# Side-chain replacements in a nanobody against YALI0C02893p

Target, YALI0C02893p from Yarrowia lipolytica: MLVTTSCGKFQLELYDQDNQAAVLEFESLVDLNQISEKPISKSDKYLGVSVSKSSPPAVDSLKITGAGIVAFLDKQLIISVAPIPELTNASIFGRVSQGLAVVEALIDSSDPVIYSIEADSEGTY

Starting nanobody binder, numbered sequentially along the chain: QVQLQESGGGLVQAGGSLRLSCAASGSTVSEGVVTWYRQAPGKQREWVATMFISGVTLYASSVEGRFTLSRDNAKNTVYLQMNSLKPEDTAVYYCNLQDEDGNYWGQGTQVTVSS

Modelled complex:
Amino acid sequence: MLVTTSCGKFQLELYDQDNQAAVLEFESLVDLNQISEKPISKSDKYLGVSVSKSSPPAVDSLKITGAGIVAFLDKQLIISVAPIPELTNASIFGRVSQGLAVVEALIDSSDPVIYSIEADSEGTY
Amino acid sequence: QVQLQESGGGLVQAGGSLRLSCAASGSTVSEGVVTWYRQAPGKQREWVATMFISGVTLYASSVEGRFTLSRDNAKNTVYLQMNSLKPEDTAVYYCNLQDEDGNYWGQGTQVTVSS
Repeated sequence: MLVTTSCGKFQLELYDQDNQAAVLEFESLVDLNQISEKPISKSDKYLGVSVSKSSPPAVDSLKITGAGIVAFLDKQLIISVAPIPELTNASIFGRVSQGLAVVEALIDSSDPVIYSIEADSEGTY
Repeated sequence: QVQLQESGGGLVQAGGSLRLSCAASGSTVSEGVVTWYRQAPGKQREWVATMFISGVTLYASSVEGRFTLSRDNAKNTVYLQMNSLKPEDTAVYYCNLQDEDGNYWGQGTQVTVSS
């Protein structure tokens, strides 16, 4: 998945084998345009995007052990920029595969925006 | 119309305590993500702490162990208990409520920690 933002582009890898339920929910939100231009919260540990749907169940084998982890928690889509061991109930379903610096720039931006999320067409930009 | 009002700021000596309040109207604090930020003169706004809808809390490393979030749903209010205050904690403290419709901010409350 290619994410286009006010600070550049980053790519997501989805864990459809490890957490199919959360991946399907994310793809549904993308298809319904329920992530683009939604309110964003920022912190030293994560970028959070408000979403309207319930969080899928957590997967016990997955934990937020570092930066670039993508999860649902409490009507938030979160992208970590640090380890967050406190979030034991987060439904982890992916990672930032390229462009983590863009996520960090969004946190530092005064007016961060996600414009679009598109399926990867390998060899296109 | 969503409105947030911070209160509980003031002047305190180093090592002292304050409790900040963020009271909401027009929205419900337990149905959004509530975040405290602070801004000292000449500095960028800094994240302090977050309370998620379930009540899970996260803290910035500079305040962890000293600051505690709590929520009173009957009063539609989130509290930030600040203990062991340092001069470096001097700032205007803002609360933010994020829901699917927007980010809502209060006007801020001044905290001043003197030595």

All structures and binding effects here were computed, and none has been tested by experiment.

## 1. Positions 56 and 98

Changing valine 56 to isoleucine in CDR2 and glutamine 98 to phenylalanine in CDR3 likely made the binder tighter than the starting design. Ile56 settled against target Glu86 and Leu87, which valine had only grazed. Phe98 gave up glutamine's hydrogen bonds to target Pro39 and Ser41 but stayed against both and reached Ile40, Val49, Ser50 and Gln76. The added burial presumably outweighed those bonds and the losses elsewhere: binder Thr50's hydrogen bond to target Tyr46, and the contacts of binder Val33 and Phe52 with target Gln76. Both replacements entered the running best.

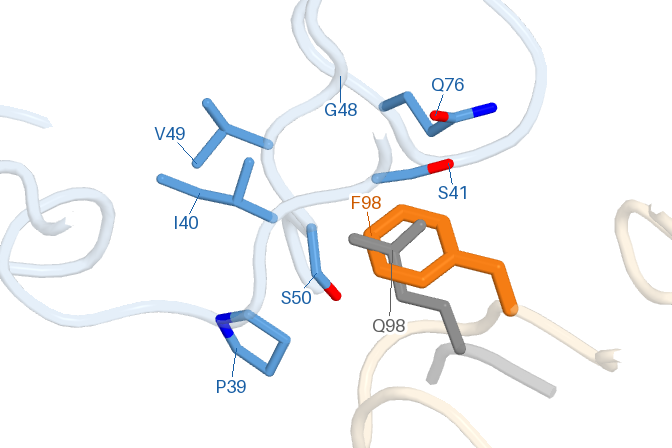
Glutamine 98 to phenylalanine near target Pro39, Ile40, Val49 and Gln76, with the old side chain gray, the new one orange and target residues blue. Only one of the repeated predictions is pictured each time, with dashes for its possible hydrogen bonds; a bond that most other predictions lack is treated as absent in the text.

## 2. Positions 56 and 100

With isoleucine 56 to alanine and, in CDR3, glutamate 100 to aspartate, predicted affinity fell sharply. Ala56 hardly reached target Glu86 and Leu87. Asp100 formed a salt bridge with target Lys75 but lost the contact with Ser52 and a backbone hydrogen bond to Ser50, while binder Phe98 left target Ile40. The new ion pair apparently could not compensate.

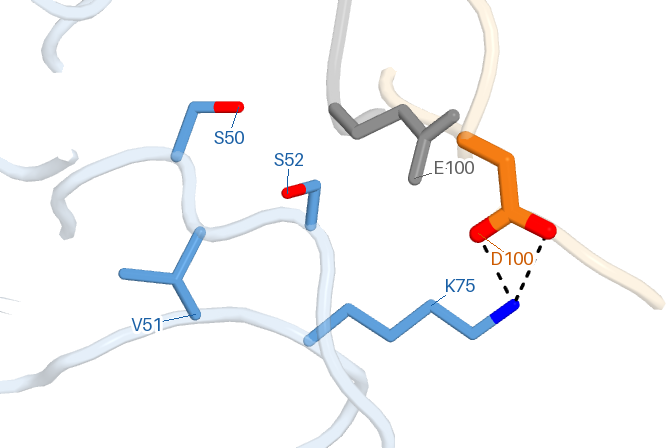
Glutamate 100 to aspartate, with target Ser50, Ser52 and Lys75.

## 3. Positions 56 and 99

The computed outcome for isoleucine 56 to tyrosine with aspartate 99 to serine was a large loss against the running best. The variant could not be placed reliably on the target. In CDR3, Asp99 had bonded to target Ser50 through its backbone, which serine could also do, so I suspected the bulky ring at 56.

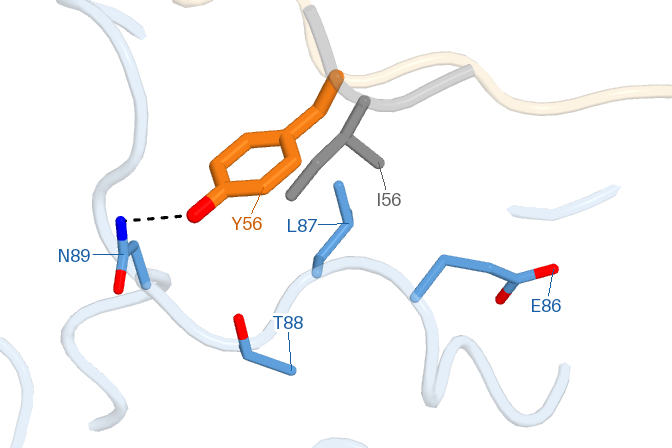
Isoleucine 56 to tyrosine, with target Glu86 and Leu87.

## 4. Positions 52 and 54

Changing phenylalanine 52 to tyrosine and serine 54 to glutamate, both in CDR2, likely made the binder far looser. No dependable complex emerged. Phe52 had lain among target Tyr46, Leu73, Asp74 and Leu87, a largely nonpolar site where a hydroxyl might be costly to bury. Glu54 could also have been repelled by target Asp74, which serine had skimmed.

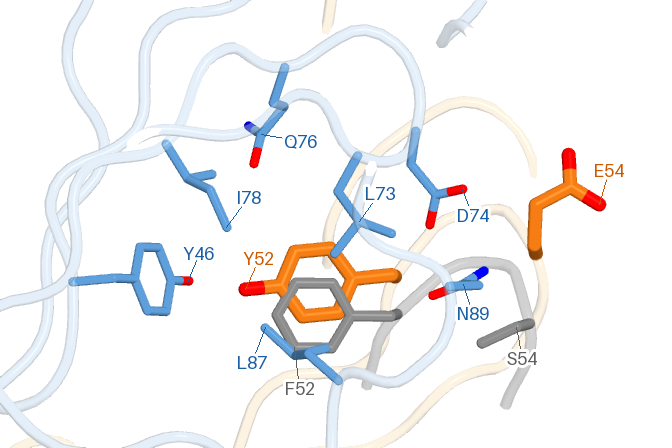
Phenylalanine 52 to tyrosine and serine 54 to glutamate, with target Tyr46, Leu73, Asp74 and Leu87.

## 5. Positions 53 and 98

After isoleucine 53 to leucine in CDR2 and phenylalanine 98 to leucine, affinity probably decreased. Leu53 preserved both the packing and the backbone hydrogen bond with target Asp74. Leu98 no longer reached target Ile40 or Val49, making the smaller side chain there the likelier cause.

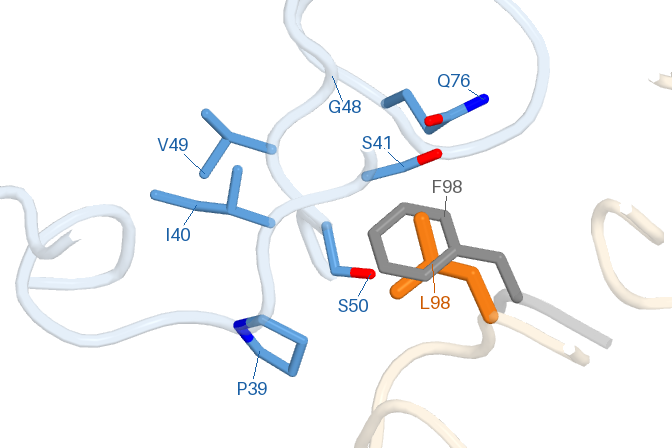
Phenylalanine 98 to leucine, with target Pro39, Ile40, Ser41 and Val49.

## 6. Positions 50 and 56

For threonine 50 to isoleucine and isoleucine 56 to leucine, both in CDR2, the predicted result was a heavy loss. The binding mode became uncertain, leaving no contacts to explain it. Thr50 had sat just within reach of target Tyr46, so crowding there was possible, as was a poorer fit of leucine's branching against target Leu87.

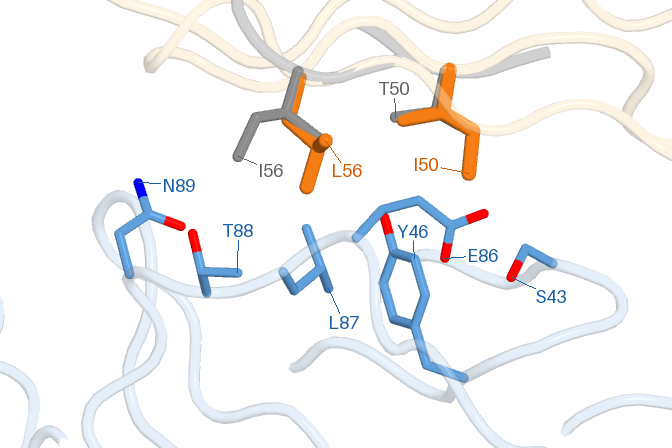
Threonine 50 to isoleucine and isoleucine 56 to leucine, laid onto the earlier design's pose near target Tyr46, Glu86 and Leu87.

## 7. Positions 52 and 58

Phenylalanine 52 to tryptophan with leucine 58 to proline was expected to give a much looser binder. The model found no convincing placement. In CDR2, Leu58 had covered target Tyr46, Ile84 and Glu86. Proline could have removed that cover and distorted the backbone, while tryptophan may have overfilled the neighboring site.

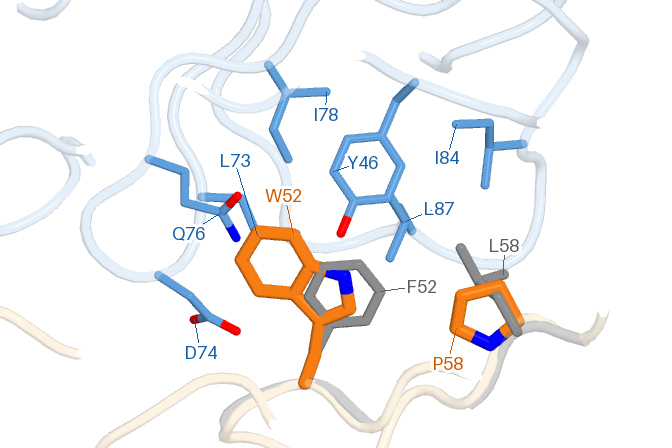
Phenylalanine 52 to tryptophan and leucine 58 to proline, laid onto the earlier design's pose near target Tyr46, Leu73, Ile84 and Leu87.

## 8. Positions 54 and 59

With serine 54 to tyrosine and tyrosine 59 to asparagine in CDR2, affinity probably dropped steeply. This variant had no trustworthy orientation on the target. Ser54 had only brushed target Asp74 and Asn89, and Tyr59 target Lys45, so lost contacts explained little. Crowding or an altered loop shape was conceivable.

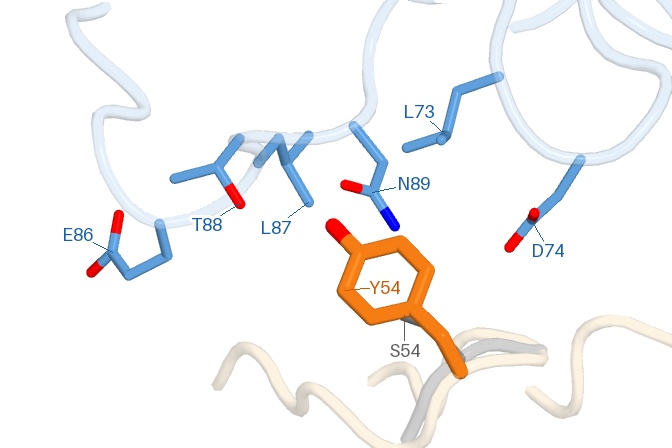
Serine 54 to tyrosine, with target Asp74, Leu87 and Asn89.

## 9. Positions 53 and 57

The modeled outcome for isoleucine 53 to valine with threonine 57 to lysine, both in CDR2, was a gain. Val53 held target Asp74 as isoleucine had, backbone hydrogen bond included. Binder Val33 gained contact with Asp74 as binder Phe52 lost it. Thr57 had made no stable contact, whereas Lys57 just reached target Glu86. Charge attraction may have helped, but these small shifts did not clearly explain the gain. Both replacements joined the running best.

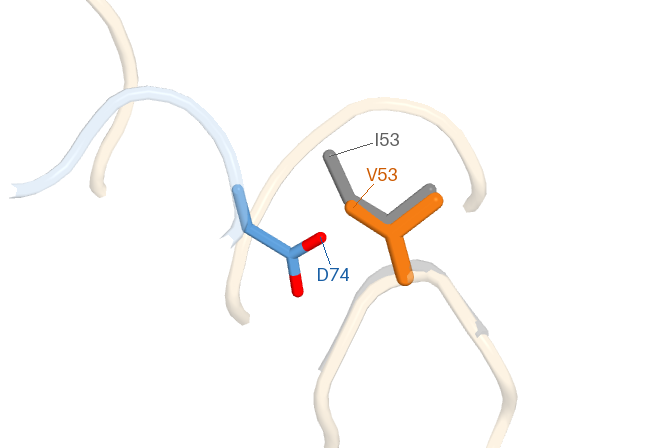
Isoleucine 53 to valine, with target Asp74.

## 10. Positions 33 and 56

Changing valine 33 to phenylalanine in CDR1 and isoleucine 56 to phenylalanine likely left the binder far looser than the new running best. No reliable complex was obtained. Val33 had rested against target Asp74, and Ile56 against Glu86 and Leu87. Either ring may have been too large for its place.

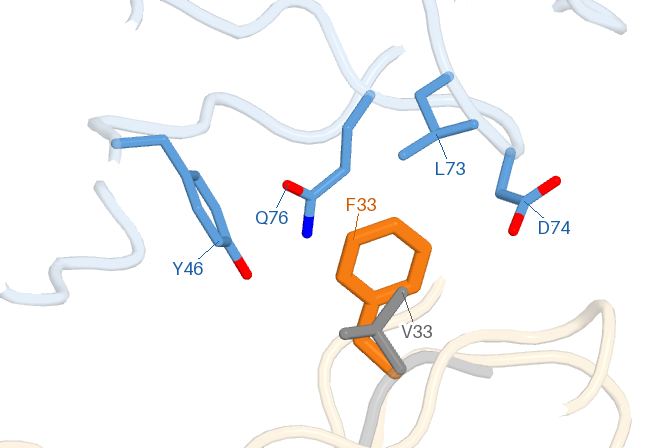
Valine 33 to phenylalanine, with target Tyr46, Asp74 and Gln76.

## 11. Positions 98 and 101

After phenylalanine 98 to histidine and aspartate 101 to phenylalanine in CDR3, predicted affinity decreased greatly. His98 hydrogen-bonded to target Ser50 and the Lys75 backbone but abandoned Pro39, Ile40, Ser41 and Val49. Phe101 found no lasting partner, where aspartate had grazed target Pro39 and Ser50. Binder Glu100 and Asn103 lost their hydrogen bonds to target Ser50 and Ile40, respectively, suggesting that the loop had shifted.

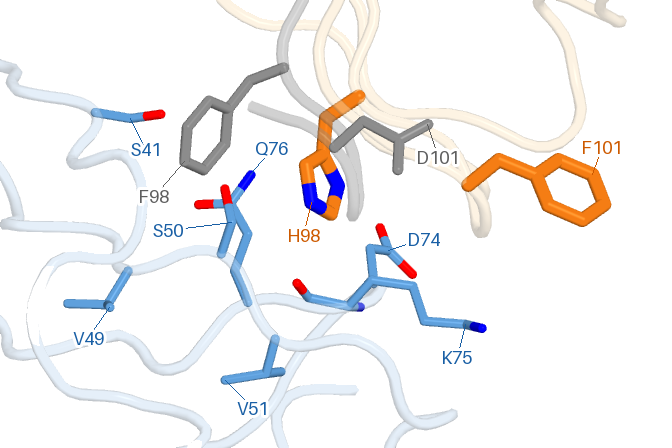
Phenylalanine 98 to histidine and aspartate 101 to phenylalanine, with target Ser41, Ser50, Lys75 and Gln76.

## 12. Positions 56 and 100

For isoleucine 56 to arginine with glutamate 100 to arginine, the computed result was a large loss. The variant's placement was unresolved. In the running best, Glu100 now formed a salt bridge with target Lys75, so reversing its charge plausibly introduced repulsion. Arg56 also removed a compact nonpolar partner for target Leu87.

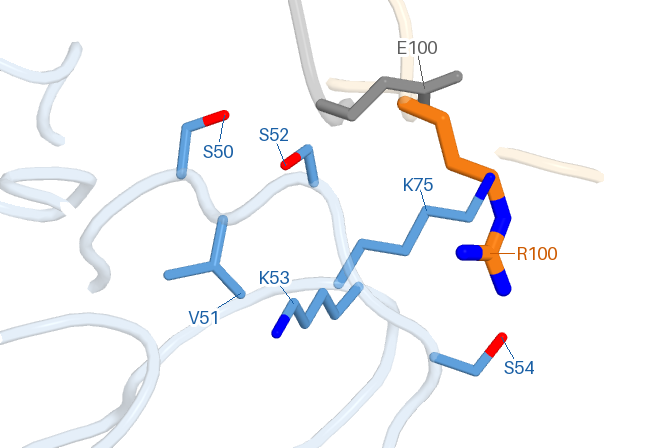
Glutamate 100 to arginine, laid onto the earlier design's pose near target Ser50, Ser52 and Lys75.

## 13. Positions 99 and 103

Aspartate 99 to tyrosine with asparagine 103 to leucine, both in CDR3, likely loosened binding. Tyr99 lost the backbone hydrogen bond to target Ser50 and gained no steady contact. Leu103 leaned on target Pro39 but could not reproduce asparagine's bond to the Ile40 backbone. Binder Phe98 slid from target Pro39, Ile40 and Ser41 toward Lys75, as though those bonds had helped position it.

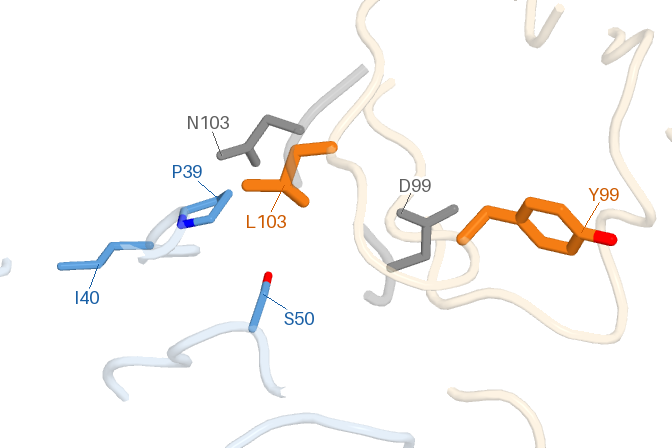
Aspartate 99 to tyrosine and asparagine 103 to leucine, with target Pro39, Ile40 and Ser50.

## 14. Positions 58 and 59

With leucine 58 to phenylalanine and tyrosine 59 to phenylalanine, affinity was expected to fall a long way. The model did not settle on a credible complex. Tyr59 had been marginal at target Lys45, so a poor fit of Phe58 against target Tyr46, Ile84 and Glu86 seemed more likely.

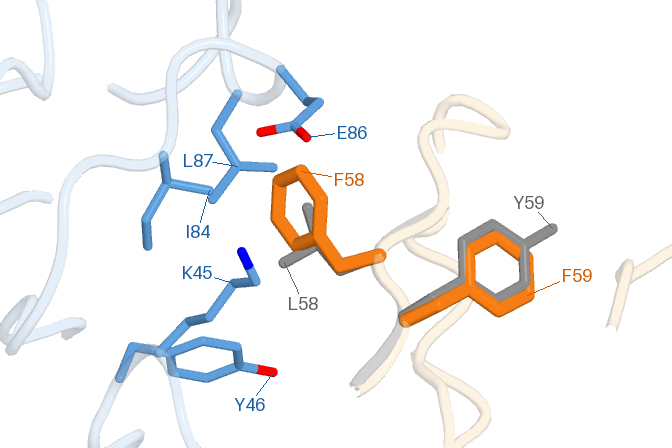
Leucine 58 to phenylalanine and tyrosine 59 to phenylalanine, laid onto the earlier design's pose near target Lys45, Tyr46 and Ile84.

## 15. Positions 53 and 98

The predicted outcome for valine 53 to isoleucine with phenylalanine 98 to leucine was a severe loss. Ile53 engaged target Asp74 as before, but Leu98 retained only target Ser50 and Gln76, and binder Glu100 lost its backbone bond to Ser50. New contacts from binder Phe52 to target Asp74 and binder Leu58 to target Leu87 apparently did not offset the weakened CDR3 hold.

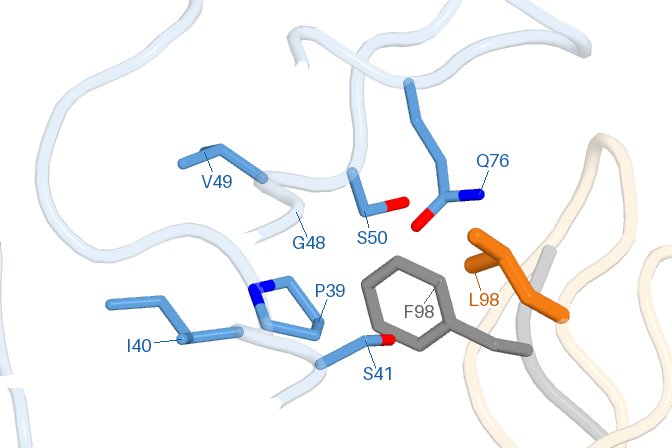
Phenylalanine 98 to leucine, with target Ile40, Val49, Ser50 and Gln76.

## 16. Positions 33 and 102

Changing valine 33 to phenylalanine and, in CDR3, glycine 102 to histidine likely made binding much looser. Phe33 met target Ser41 and Gln76 instead of Asp74, and His102 lost glycine's light touch on target Pro39 and Ser50. Binder Asp101 gained a salt bridge with target Lys38, but binder Asp99 and Asn103 lost their bonds to target Ser50 and Ile40, respectively. Either added ring could have displaced CDR3.

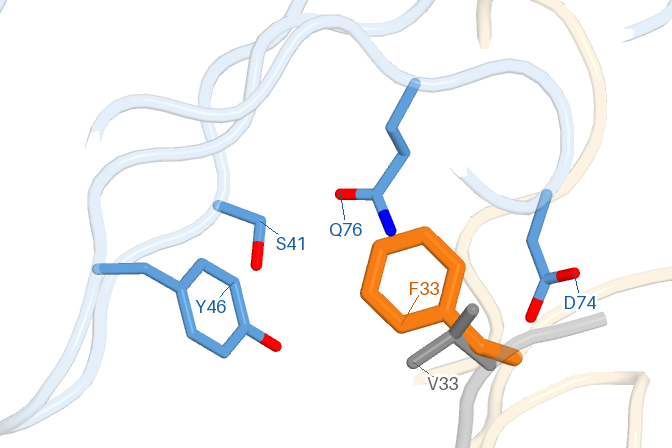
Valine 33 to phenylalanine, with target Ser41, Asp74 and Gln76.

## 17. Positions 59 and 98

After tyrosine 59 to phenylalanine and phenylalanine 98 to tyrosine, affinity probably decreased sharply. Phe59 still grazed target Lys45. Tyr98 hydrogen-bonded to the backbone of target Val51 and Lys75, leaving Pro39, Ile40, Ser41 and Val49. Binder Asn103 lost its bond to target Ile40, although binder Phe52 regained target Asp74. Like histidine, the polar ring at 98 seemed to be drawn away from phenylalanine's site.

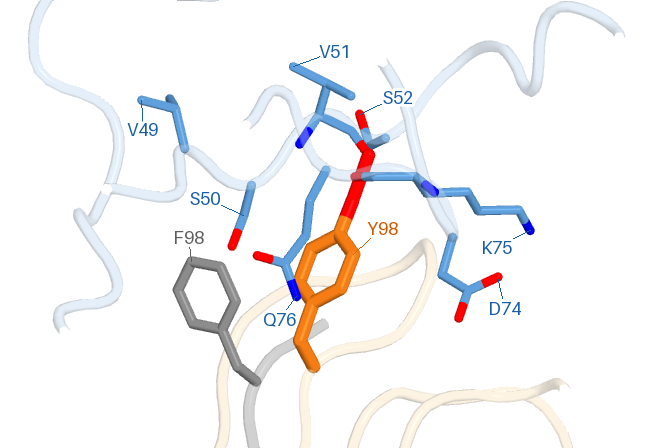
Phenylalanine 98 to tyrosine, with target Ser50, Val51, Lys75 and Gln76.

## 18. Positions 52 and 54

For phenylalanine 52 to tyrosine with serine 54 to glycine, the modeled result was a major loss. No binding mode could be trusted. Tyr52 had now fared badly beside both glutamate and glycine, which suggested that its hydroxyl did not suit target Tyr46, Leu73 and Leu87. Both variants, however, also removed Ser54.

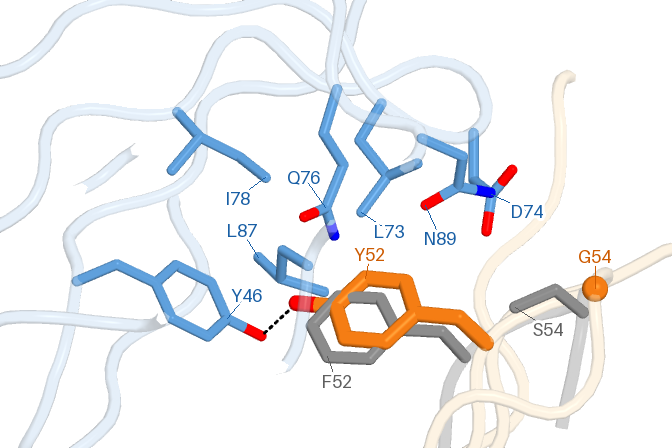
Phenylalanine 52 to tyrosine and serine 54 to glycine, with target Tyr46, Leu73, Asp74 and Leu87.

## What the predictions favored

The best design was variant 9, carrying Val53, Ile56, Lys57 and Phe98. It had a confidently modeled interface and was predicted to bind far better than the start.

Final nanobody: QVQLQESGGGLVQAGGSLRLSCAASGSTVSEGVVTWYRQAPGKQREWVATMFVSGIKLYASSVEGRFTLSRDNAKNTVYLQMNSLKPEDTAVYYCNLFDEDGNYWGQGTQVTVSS

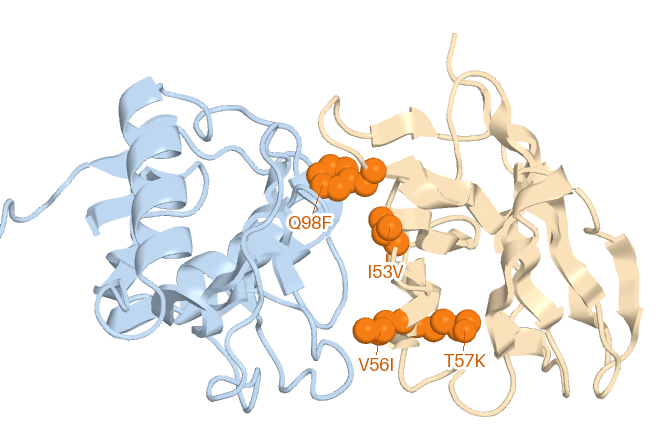
The final complex, with the target pale blue, the binder pale orange and side chains that differ from the start as orange spheres.

Because replacements came in pairs, individual preferences remained inferences. In CDR3, the predictions favored phenylalanine at 98, a nonpolar ring spanning target Pro39 to Ser41, Val49, Ser50 and Gln76. Around it, binder Asp99 and Glu100 made backbone hydrogen bonds to target Ser50, Glu100 paired with target Lys75, and binder Asn103 bonded to the target's Ile40 backbone.

In CDR2, they favored Phe52 against target Tyr46, Leu73 and Leu87, Ile56 against Glu86 and Leu87, and Leu58 against Tyr46, Ile84 and Glu86. Compact valines at binder positions 33 and 53 suited target Asp74, and binder Lys57 was a possible help near target Glu86. From the framework, Tyr37 bonded to the backbone of target Lys42 and Trp47 covered target Ser43 to Lys45. Neither was varied, nor was framework Glu64, which remained close to the like charge of target Glu86.

The predictions argued against smaller or polar side chains at 98, a positive charge at 100, extra bulk at 33, 52 or 58, and every alternative to isoleucine tried at 56. Added hydrogen bonds or salt bridges did not rescue variants in which residue 98 lost its nonpolar contacts.